# An Antibody Fv Against a Helical Protein: Reading an Interface Edit by Edit

The target is a DUF892 family protein from an unclassified *Azospirillum*; the sequence shown may be one domain of it.

Target sequence: MTELEYLNRHHEVTETYIGLARLRLQEGLPGEAGRLLDHCCQKLNELREERMGPELTAKAKAAGLIA

The binder is an antibody Fv, a heavy chain (H:) paired with a light chain (L:).

Starting design: VH: EVQLVESGGGLVQPGGSLRLSCAASGYTSDYYAINWVRQAPGKGLEWVGDIEPLVDATNYNQNFKDRFTISRDKSKNTAYLQMNSLRAEDTAVYYCARGAKTSGGVAYFAYWGQGTLVTVSS VL: DIQMTQSPSSLSASVGDRVTITCRASESISEGGRNYLNWFQQKPGKAPKLLIYSGSNLQSGVPSRFSGSGSGTDFTLTISSLQPEDFATYYCHQNYSSEDAFGQGTKVEIK

Folding the sequences together gives this model.
């Protein structure tokens, strides 16, 4: 994955999930907002691992730098 | 007016699988999550999980996330609960439910289906 | 996760009585002046029915004898004058945290 592809996908995930979470908060649905934010974090973690590749991801996890 | 109808319940052996459906009908311009809630005979209500329709994000009660999968078919306005590795304690009526928009927010779980019975027995 | 405890587990009352059911959350489910607590009625063989949302808002079509109050961890459902059709089990529910939770239920029996 190229740097530009990573940055574009990162922006898309944050904008989509944070936008929806803010809407759910405005509607009085904090549980649903929290679940959307958890998905945002999960998607961004997956994207980071895809960018880093399996070897670097394993090293970072063993060193405690990522979960 | 939104109407929810569950289907797909029945008798299944331990270790078996079953897929429940929640068909939604009626007009709405809002897009609130479809939730699954179950109730074992003589017991209380237990939230199973939901699906957020705009991003198809699924969420689960921790006790179910390895055995149950929630999905949706937008073209049929239907949500599904796929249940695998069924156990006797999964015997329950399964409901789907969702909120309704009001002038002051959301009436949480304003719409419920009639429920569908799943019996897990040898 | 937030545990919801109802009291009493059951009660028996006469038509016309004032009935009070309490619900306690293991941690606050109130924020920004909002209460993320809902009340449901369930009759045998039927799906639950929403009575009160956001702590005190009466759902459309629900009789005005039902009311909700409280904040923080302590909430109350009140039936001001019990009617024969109010024989049911009542559940509180929170939608504050990322995992929804129901109370264990309160069965109301008419004498």
């Amino acid at each position: 994955m190229t740097e530009l592809e990573y940055l574009n996908r990162h922006h898309e995930v944050t904008e989509t999930y944070i936008g929806l979470a803010r809407l759910r908060l405005q509607e009085g649905l904090p549980g649903e907002a929290g679940r959307l934010l958890d998905h945002c974090c999960q998607k961004l973690n997956e994207l980071r691992e895809e960018r880093m590749g399996p070897e670097l991801t394993a090293k970072a996890k063993a060193a405690g730098l990522i979960a | 007016e939104v109407q929810l109808v569950e289907s797909g319940g029945g008798l299944v052996q331990p270790g078996g699988s079953l897929r429940l459906s929640c068909a939604a009908s009626g007009y709405t311009s809002d897009y609130y999550a479809i939730n699954w809630v179950r109730q074992a005979p003589g017991k209380g209500l237990e939230w199973v999980g939901d699906i957020e329709p705009l991003v198809d994000a699924t969420n689960y009660n921790q006790n179910f996330k390895d055995r149950f999968t929630i999905s949706r078919d937008k073209s049929k306005n239907t949500a599904y609960l796929q249940m695998n590795s069924l156990r006797a304690e999964d015997t329950a009526v399964y409901y789907c439910a969702r909120g309704a928009k009001t002038s002051g927010g959301v009436a949480y779980f304003a719409y419920w289906g009639q429920g569908t019975l799943v019996t897990v027995s040898s | 996760d937030i545990q919801m405890t109802q009291s009493p587990s059951s009660l028996s009352a006469s038509v016309g009585d004032r009935v009070t059911i309490t619900c306690r959350a293991s941690e606050s489910i109130s924020e920004g002046g909002r209460n993320y607590l809902n009340w449901f009625q369930q009759k045998p063989g039927k799906a639950p029915k929403l009575l009160i949302y956001s702590g005190s808002n009466l759902q459309s079509g629900v009789p005005s004898r039902f009311s909700g109050s409280g904040s923080g961890t302590d909430f109350t459902l009140t039936i001001s004058s019990l009617q024969p059709e109010d024989f049911a089990t009542y559940y509180c529910h929170q939608n504050y945290s990322s995992e929804d939770a129901f109370g264990q239920g309160t069965k109301v029996e008419i004498k």

Binder residues carry the prefix H: or L:, and residues without a prefix belong to the target. Each chain is numbered sequentially from its first residue.

## The site

The binder faced two helical stretches of the target, T16 to E27 and P30 to H39, and the short loop between them, G28 and L29. The surface was mixed. Y17, L20, L23, L29 and L36 offered nonpolar contact, R24 and R35 were positively charged, and E27 and E32 were negatively charged.

In the starting model, the heavy chain covered most of the helices. H:V55 and H:L54 packed against L20, while H:D50 and L:D100 formed salt bridges with R35. The light chain covered the turn, with L:Y36 and L:Y96 packing on P30.

All the structures were modelled and nothing was measured: each change in binding reflects how a structure prediction model judged that variant's interface. Each trial altered the incumbent, the best design so far.

## CDR-H1 and CDR-H3

Trial 1 made one edit, A to L at position H:33. The alanine sat in CDR-H1 and made only marginal contact with E32. Predicted binding was reduced, and the incumbent stayed. The model could not place the leucine reliably, so its contacts are unknown. A likely reason is size: leucine is much bulkier than alanine, and there may have been little room for it.

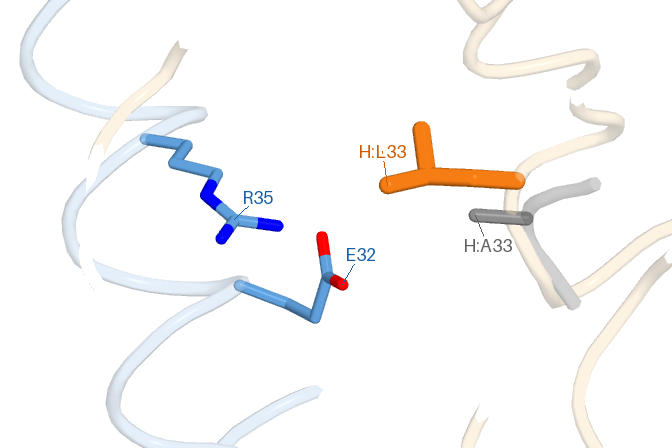
H:A33L near target residues E32 and R35, with the old side chain in gray, the new one in orange and the target's residues in blue. The close-ups each come from a single predicted structure, whose polar contacts are dashed; the discussion ignores those that don't recur across predictions.

Trial 2 paired Y to F at position H:31 in CDR-H1 with G to K at position H:105 in CDR-H3. H:Y31 made a hydrogen bond to R24 through its backbone, and H:G105 only grazed E27. Predicted binding was essentially unchanged, so the incumbent stayed. H:F31 kept the bond to R24, H:K105 only skimmed Q26 and E27, and L:R34 lost its side-chain hydrogen bond to the backbone of Q26. The R24 bond probably survived because it came from the backbone, which the edit left alone.

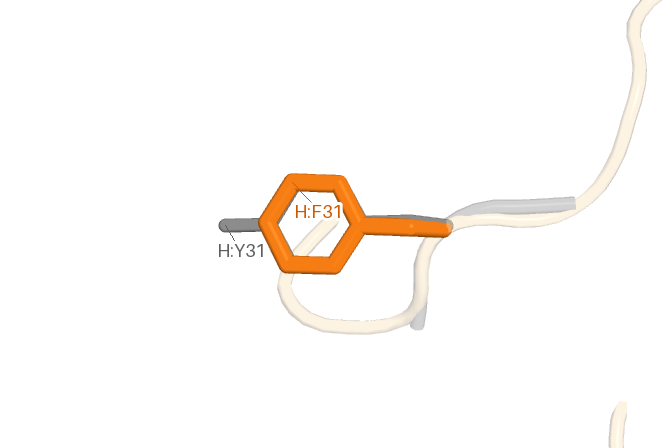
H:Y31F in CDR-H1, with no target residue close enough to be drawn.

## CDR-H2 beside R35 and H39

Trial 3 changed N to S at position H:59. The asparagine packed on R35 and hydrogen-bonded to H39. Predicted binding was improved, and the serine was carried forward in a new incumbent. H:S59 still packed on R35, but its bond to H39 was absent from this model, so the listed contacts do not explain the gain. The smaller side chain may simply have fitted better.

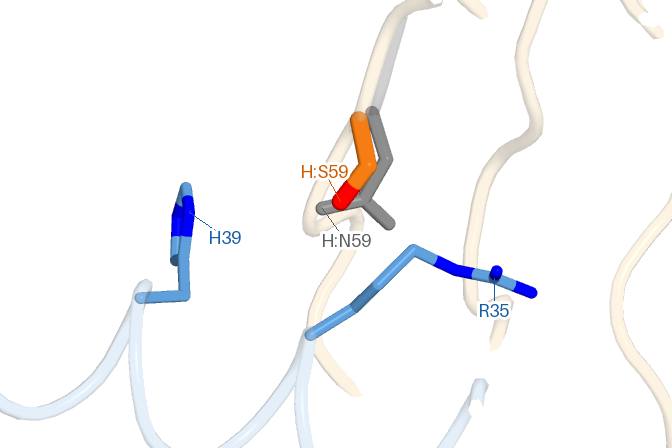
H:N59S near target residues R35 and H39.

## Charged and nonpolar contacts across three loops

Trial 4 combined three edits: Y to D at position H:31, E to F at position H:52 and D to W at position L:100. H:Y31 held R24 through its backbone. H:E52 packed on L20 and L36 and formed a salt bridge with R24, though it also sat near the like-charged E32. L:D100 formed a salt bridge with R35. Predicted binding was strongly reduced, and the incumbent stayed. None of the three new side chains could be placed with confidence. Losing the negative charge of L:D100 opposite R35 may have contributed, but the trial cannot separate the edits.

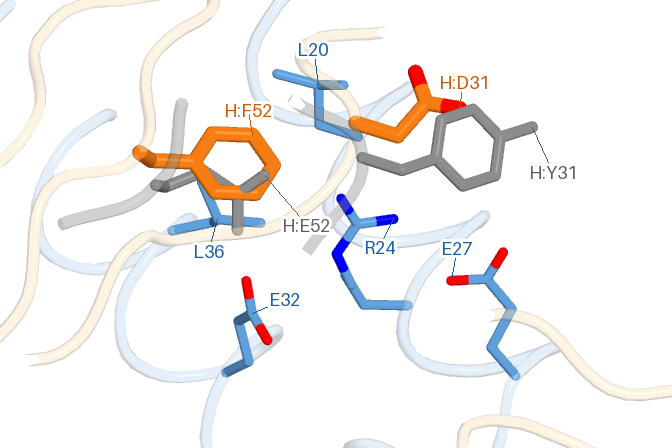
H:E52F and H:Y31D near target residues L20, R24, E27, E32 and L36.

Trial 5 also made three edits: V to F at position H:55, S to E at position H:59 and D to Q at position L:100. H:V55 packed on Y17 and L20, H:S59 packed on R35, and L:D100 held its salt bridge with R35. Predicted binding was strongly reduced, so the incumbent stayed. Again the model gave no dependable position for any of the replacements. Phenylalanine is much larger than valine and may have crowded the surface around Y17 and L20, although the other two edits could equally be responsible.

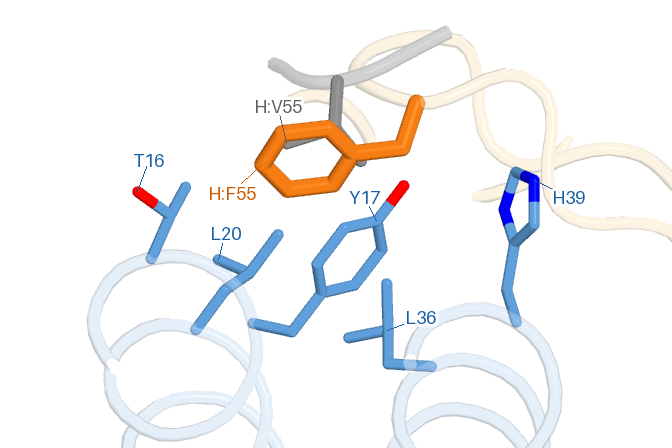
H:V55F near target residues T16, Y17, L20, L36 and H39.

## CDR-H2 and CDR-L3 around the second helix

Trial 6 joined T to S at position H:58 with S to T at position L:98. H:T58 made only slight contact with H39 in the incumbent, and L:S98 made a backbone hydrogen bond to R35. Predicted binding was improved, and both edits were carried forward. H:S58 now hydrogen-bonded to H39 through its backbone. L:T98 kept its backbone bond to R35 and also packed on G34 and R35, plausibly because threonine has an extra methyl group. How much each edit contributed is not known.

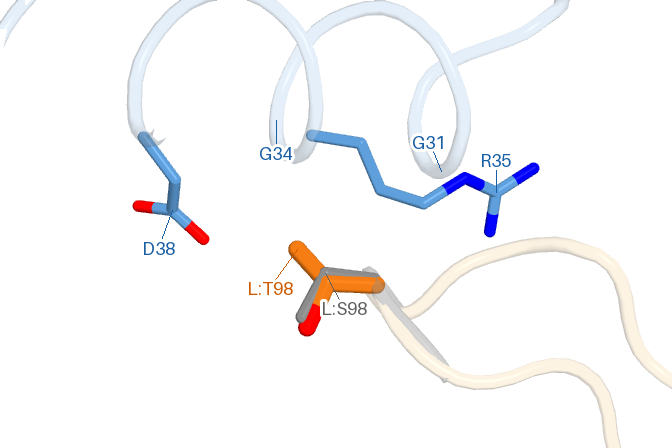
L:S98T near target residues G31, G34, R35 and D38.

Trial 7 set A to S at position H:57 beside S to N at position H:59, which restored the original asparagine. H:A57 packed on H39. H:S59 packed on R35 and, in this incumbent's model, also hydrogen-bonded to H39. Predicted binding was reduced, and the incumbent stayed. Both replacements kept the contacts of the residues they replaced, so the contacts do not account for the loss. The result does agree with trial 3, where serine was favored over asparagine at H:59.

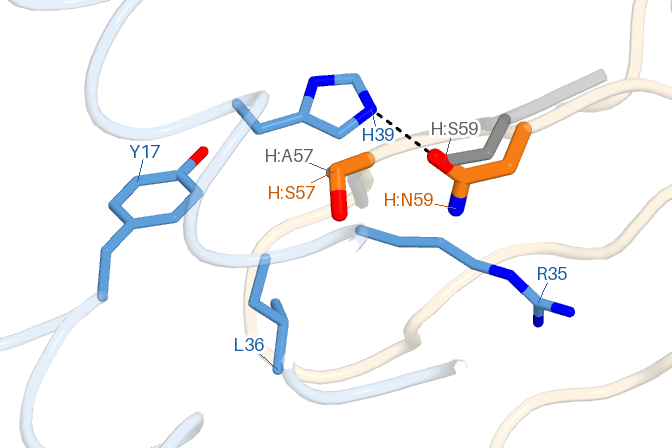
H:S59N and H:A57S near target residues Y17, R35, L36 and H39.

## CDR-H1 opposite R24 and E27

Trial 8 coupled Y to Q at position H:32 with S to T at position H:59. H:Y32 hydrogen-bonded to E27 and packed on E27 and L29, while H:S59 contacted R35 and H39. Predicted binding was essentially unchanged, and the incumbent stayed. H:Q32 kept the bond to E27 but lost the packing, and H:T59 matched the contacts of serine. Elsewhere, H:K101 gained a salt bridge with E27 and H:E52 stopped packing on L20. The new charge pairing may have offset the lost packing.

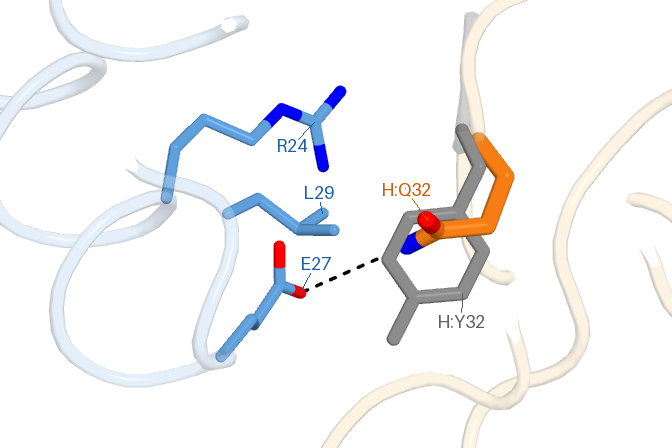
H:Y32Q near target residues R24, E27 and L29.

Trial 9 brought together Y to L at position H:31 and S to N at position H:58. Each original residue made a backbone hydrogen bond, H:Y31 to R24 and H:S58 to H39. Predicted binding was reduced, so the incumbent stayed. Both backbone bonds persisted, and the contacts offer no explanation for the drop.

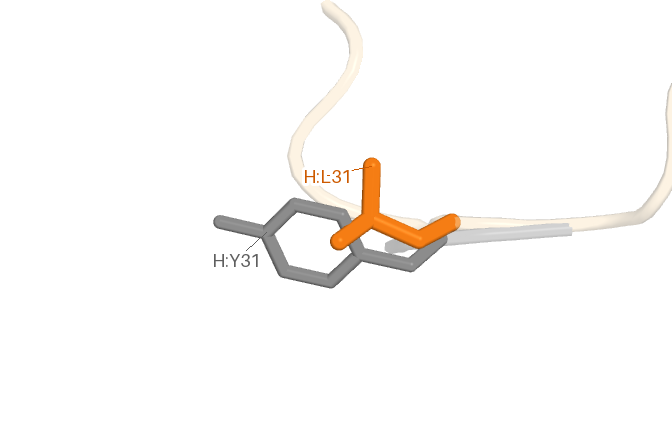
H:Y31L in CDR-H1, with no target residue close enough to be drawn.

Trial 10 made three edits: Y to S at position H:32, V to K at position H:106 and Y to K at position L:36. H:Y32 bonded to E27 and packed on E27 and L29, H:V106 packed on L29, and L:Y36 packed on G28 and P30. Predicted binding was strongly reduced, and the incumbent stayed. The binder settled in a different pose, in which H:K106 packed on L23 while H:S32 and L:K36 had no lasting contact with the target. Replacing two aromatic side chains and a valine with polar or charged ones probably cost nonpolar contact around the turn, but no single edit can be blamed.

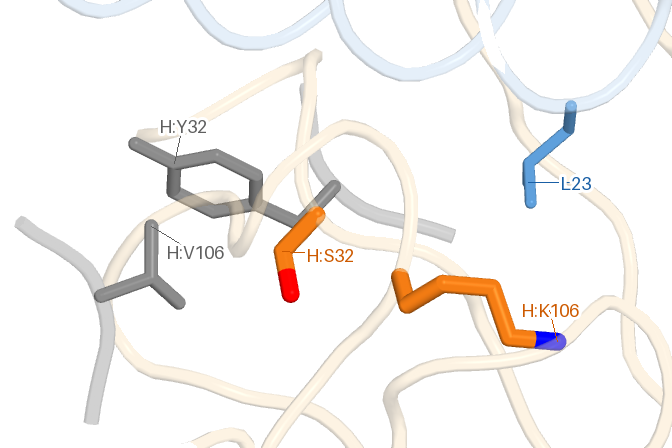
H:Y32S and H:V106K near target residue L23, with the old binder laid onto the new pose.

## Side-chain size in CDR-H2 and CDR-L3

Trial 11 combined V to I at position H:55 with T to Q at position L:98. H:V55 packed on Y17 and L20. L:T98 packed on G34 and R35 and held R35 through its backbone. Predicted binding was reduced, and the incumbent stayed. Yet H:I55 added packing on L36, L:Q98 kept the contacts of threonine, and L:R34 gained a side-chain hydrogen bond to the backbone of Q26. The contacts therefore do not explain the loss.

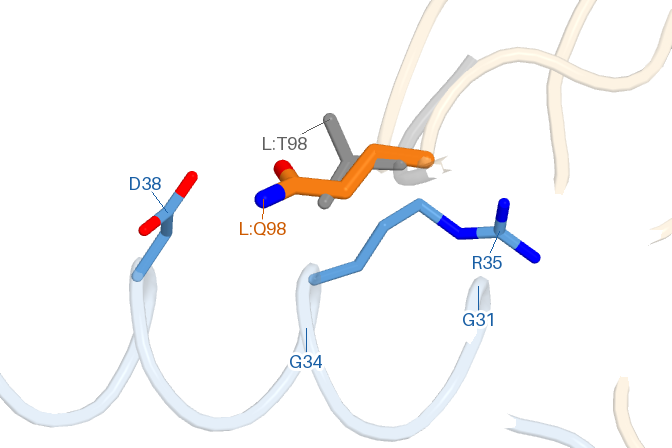
L:T98Q near target residues G31, G34, R35 and D38.

Trial 12 tested S to T at position H:59 by itself. The serine packed on R35 and hydrogen-bonded to H39. Predicted binding was essentially unchanged, and the incumbent stayed. Threonine made the same contacts, as might be expected of another small side chain with a hydroxyl group. Elsewhere, H:D50 no longer sat close to the like-charged E32, and L:N95 lost its backbone-to-backbone bond with G31.

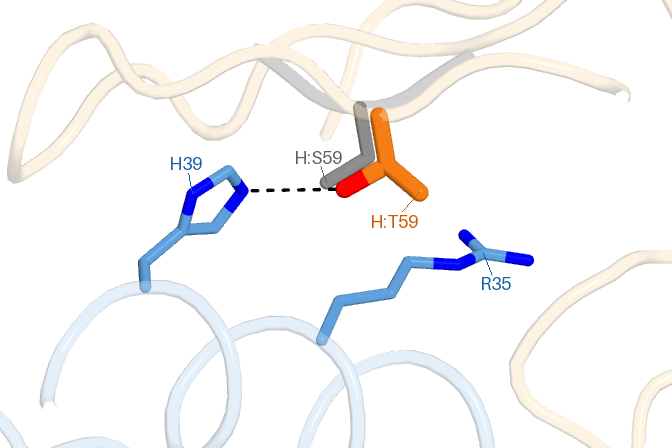
H:S59T near target residues R35 and H39.

## From CDR-H1 to the light chain

Trial 13 made three edits: Y to R at position H:32, S to I at position H:58 and R to F at position L:34. H:Y32 bonded to E27 and packed on E27 and L29, H:S58 held H39 through its backbone, and L:R34 lightly touched Q26, E27 and G28. Predicted binding was essentially unchanged, so the incumbent stayed. H:R32 formed a salt bridge with E27 but sat near the like-charged R24. H:I58 kept the backbone bond, and L:F34 found no stable contact. H:Y31 lost its bond to R24, and H:E52 lost its packing on L20 and L36. The attraction to E27 may have balanced these losses.

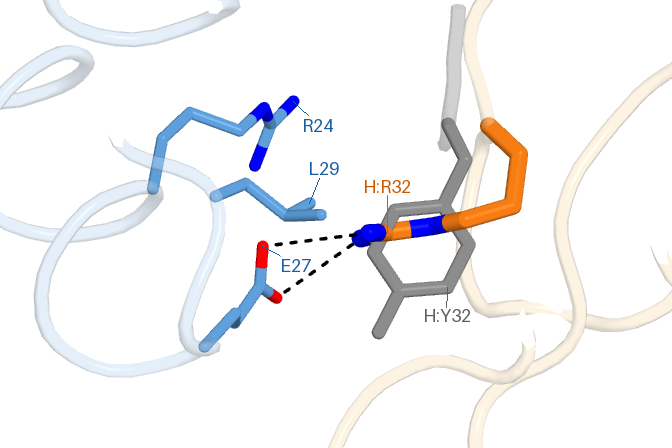
H:Y32R near target residues R24, E27 and L29.

Trial 14 changed only E to L at position L:99. The glutamate sat in CDR-L3, just within reach of R35. Predicted binding was strongly reduced, and the incumbent stayed. The leucine's position could not be modelled reliably. The edit removed a negative charge near positively charged R35, which may be why so slight a contact mattered.

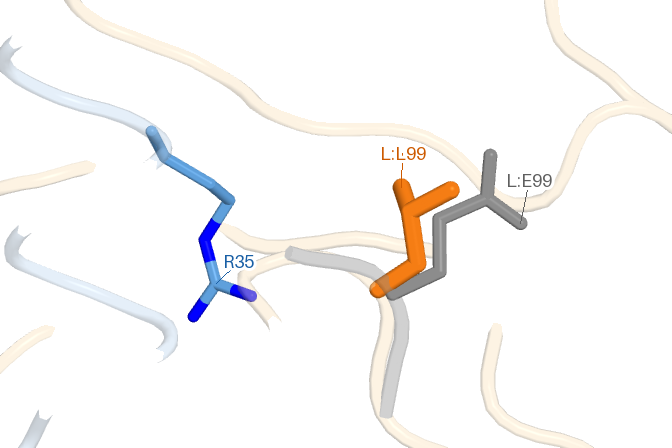
L:E99L near target residue R35, with the variant laid onto the earlier design's pose.

Trial 15 united E to F at position H:52, L to I at position H:54 and R to S at position L:34. H:E52 packed on L20 and L36 and formed a salt bridge with R24, H:L54 packed on L20, and L:R34 made only light contact. Predicted binding was improved, and all three edits were carried forward. H:F52 packed on E32, R35, L36 and H39, H:I54 kept its packing on L20, and L:S34 had no lasting contact. H:Y31 gained packing on L20 and R24 and a further hydrogen bond to R24, while H:Y32 lost its packing on L29. The aromatic ring probably used the nonpolar surface at L36 better than a charged side chain could, though the three edits were not tested apart.

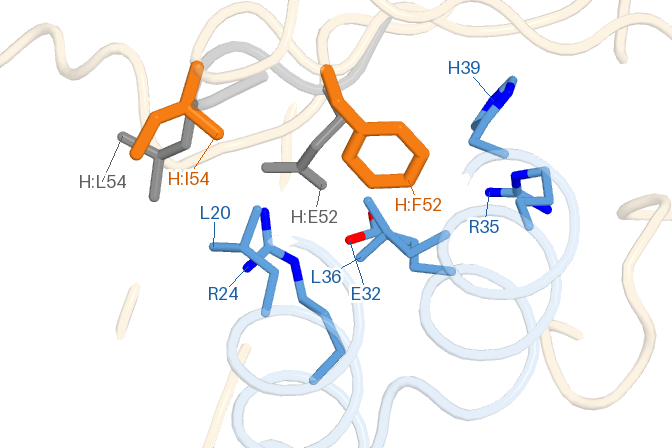
H:E52F and H:L54I near target residues L20, R24, E32, R35, L36 and H39.

## The final interface

The design from trial 15 was the overall best, with a large predicted improvement over the start. It carried H:E52F, H:L54I, H:T58S, H:N59S, L:R34S and L:S98T.

Final design: VH: EVQLVESGGGLVQPGGSLRLSCAASGYTSDYYAINWVRQAPGKGLEWVGDIFPIVDASSYNQNFKDRFTISRDKSKNTAYLQMNSLRAEDTAVYYCARGAKTSGGVAYFAYWGQGTLVTVSS VL: DIQMTQSPSSLSASVGDRVTITCRASESISEGGSNYLNWFQQKPGKAPKLLIYSGSNLQSGVPSRFSGSGSGTDFTLTISSLQPEDFATYYCHQNYSTEDAFGQGTKVEIK

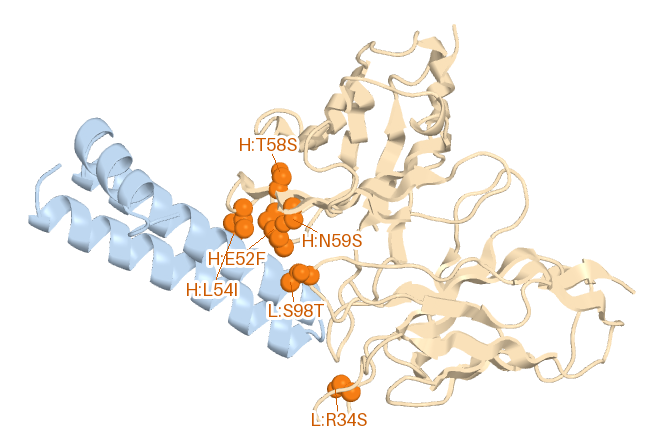
The whole final complex, with the target in pale blue, the binder in pale orange and the side chains that differ from the start as orange spheres.

## What this target wants from a binder

The predictions favor nonpolar side chains over the first helix and the turn. Valine at H:55 suits Y17 and L20: phenylalanine and isoleucine there both came in weaker combinations. Isoleucine at H:54 keeps contact with L20. Tyrosine at L:36 and valine at H:106 cover the turn, and the one trial that put lysine at both fared badly.

R35 calls for negative charge nearby. Replacing L:E99 alone was costly, and both trials that removed L:D100 failed, though other edits accompanied them. H:D50, never varied, also pairs with R35.

Around R35 and H39, small side chains do well. Serine or threonine suits H:59, and serine at H:58 and threonine at L:98 arrived together in an improved design. H:33 is best kept small.

Phenylalanine at H:52 depends on its context, having appeared in one failed combination and one improved one. H:31 is best left as tyrosine, since aspartate and leucine came with losses, while phenylalanine made little difference. H:32 is more forgiving, as glutamine and arginine, which can both engage E27, were tolerated.

The main things to avoid are extra bulk at H:33, loss of acidic side chains near R35, and lysine in place of the nonpolar contacts at the turn.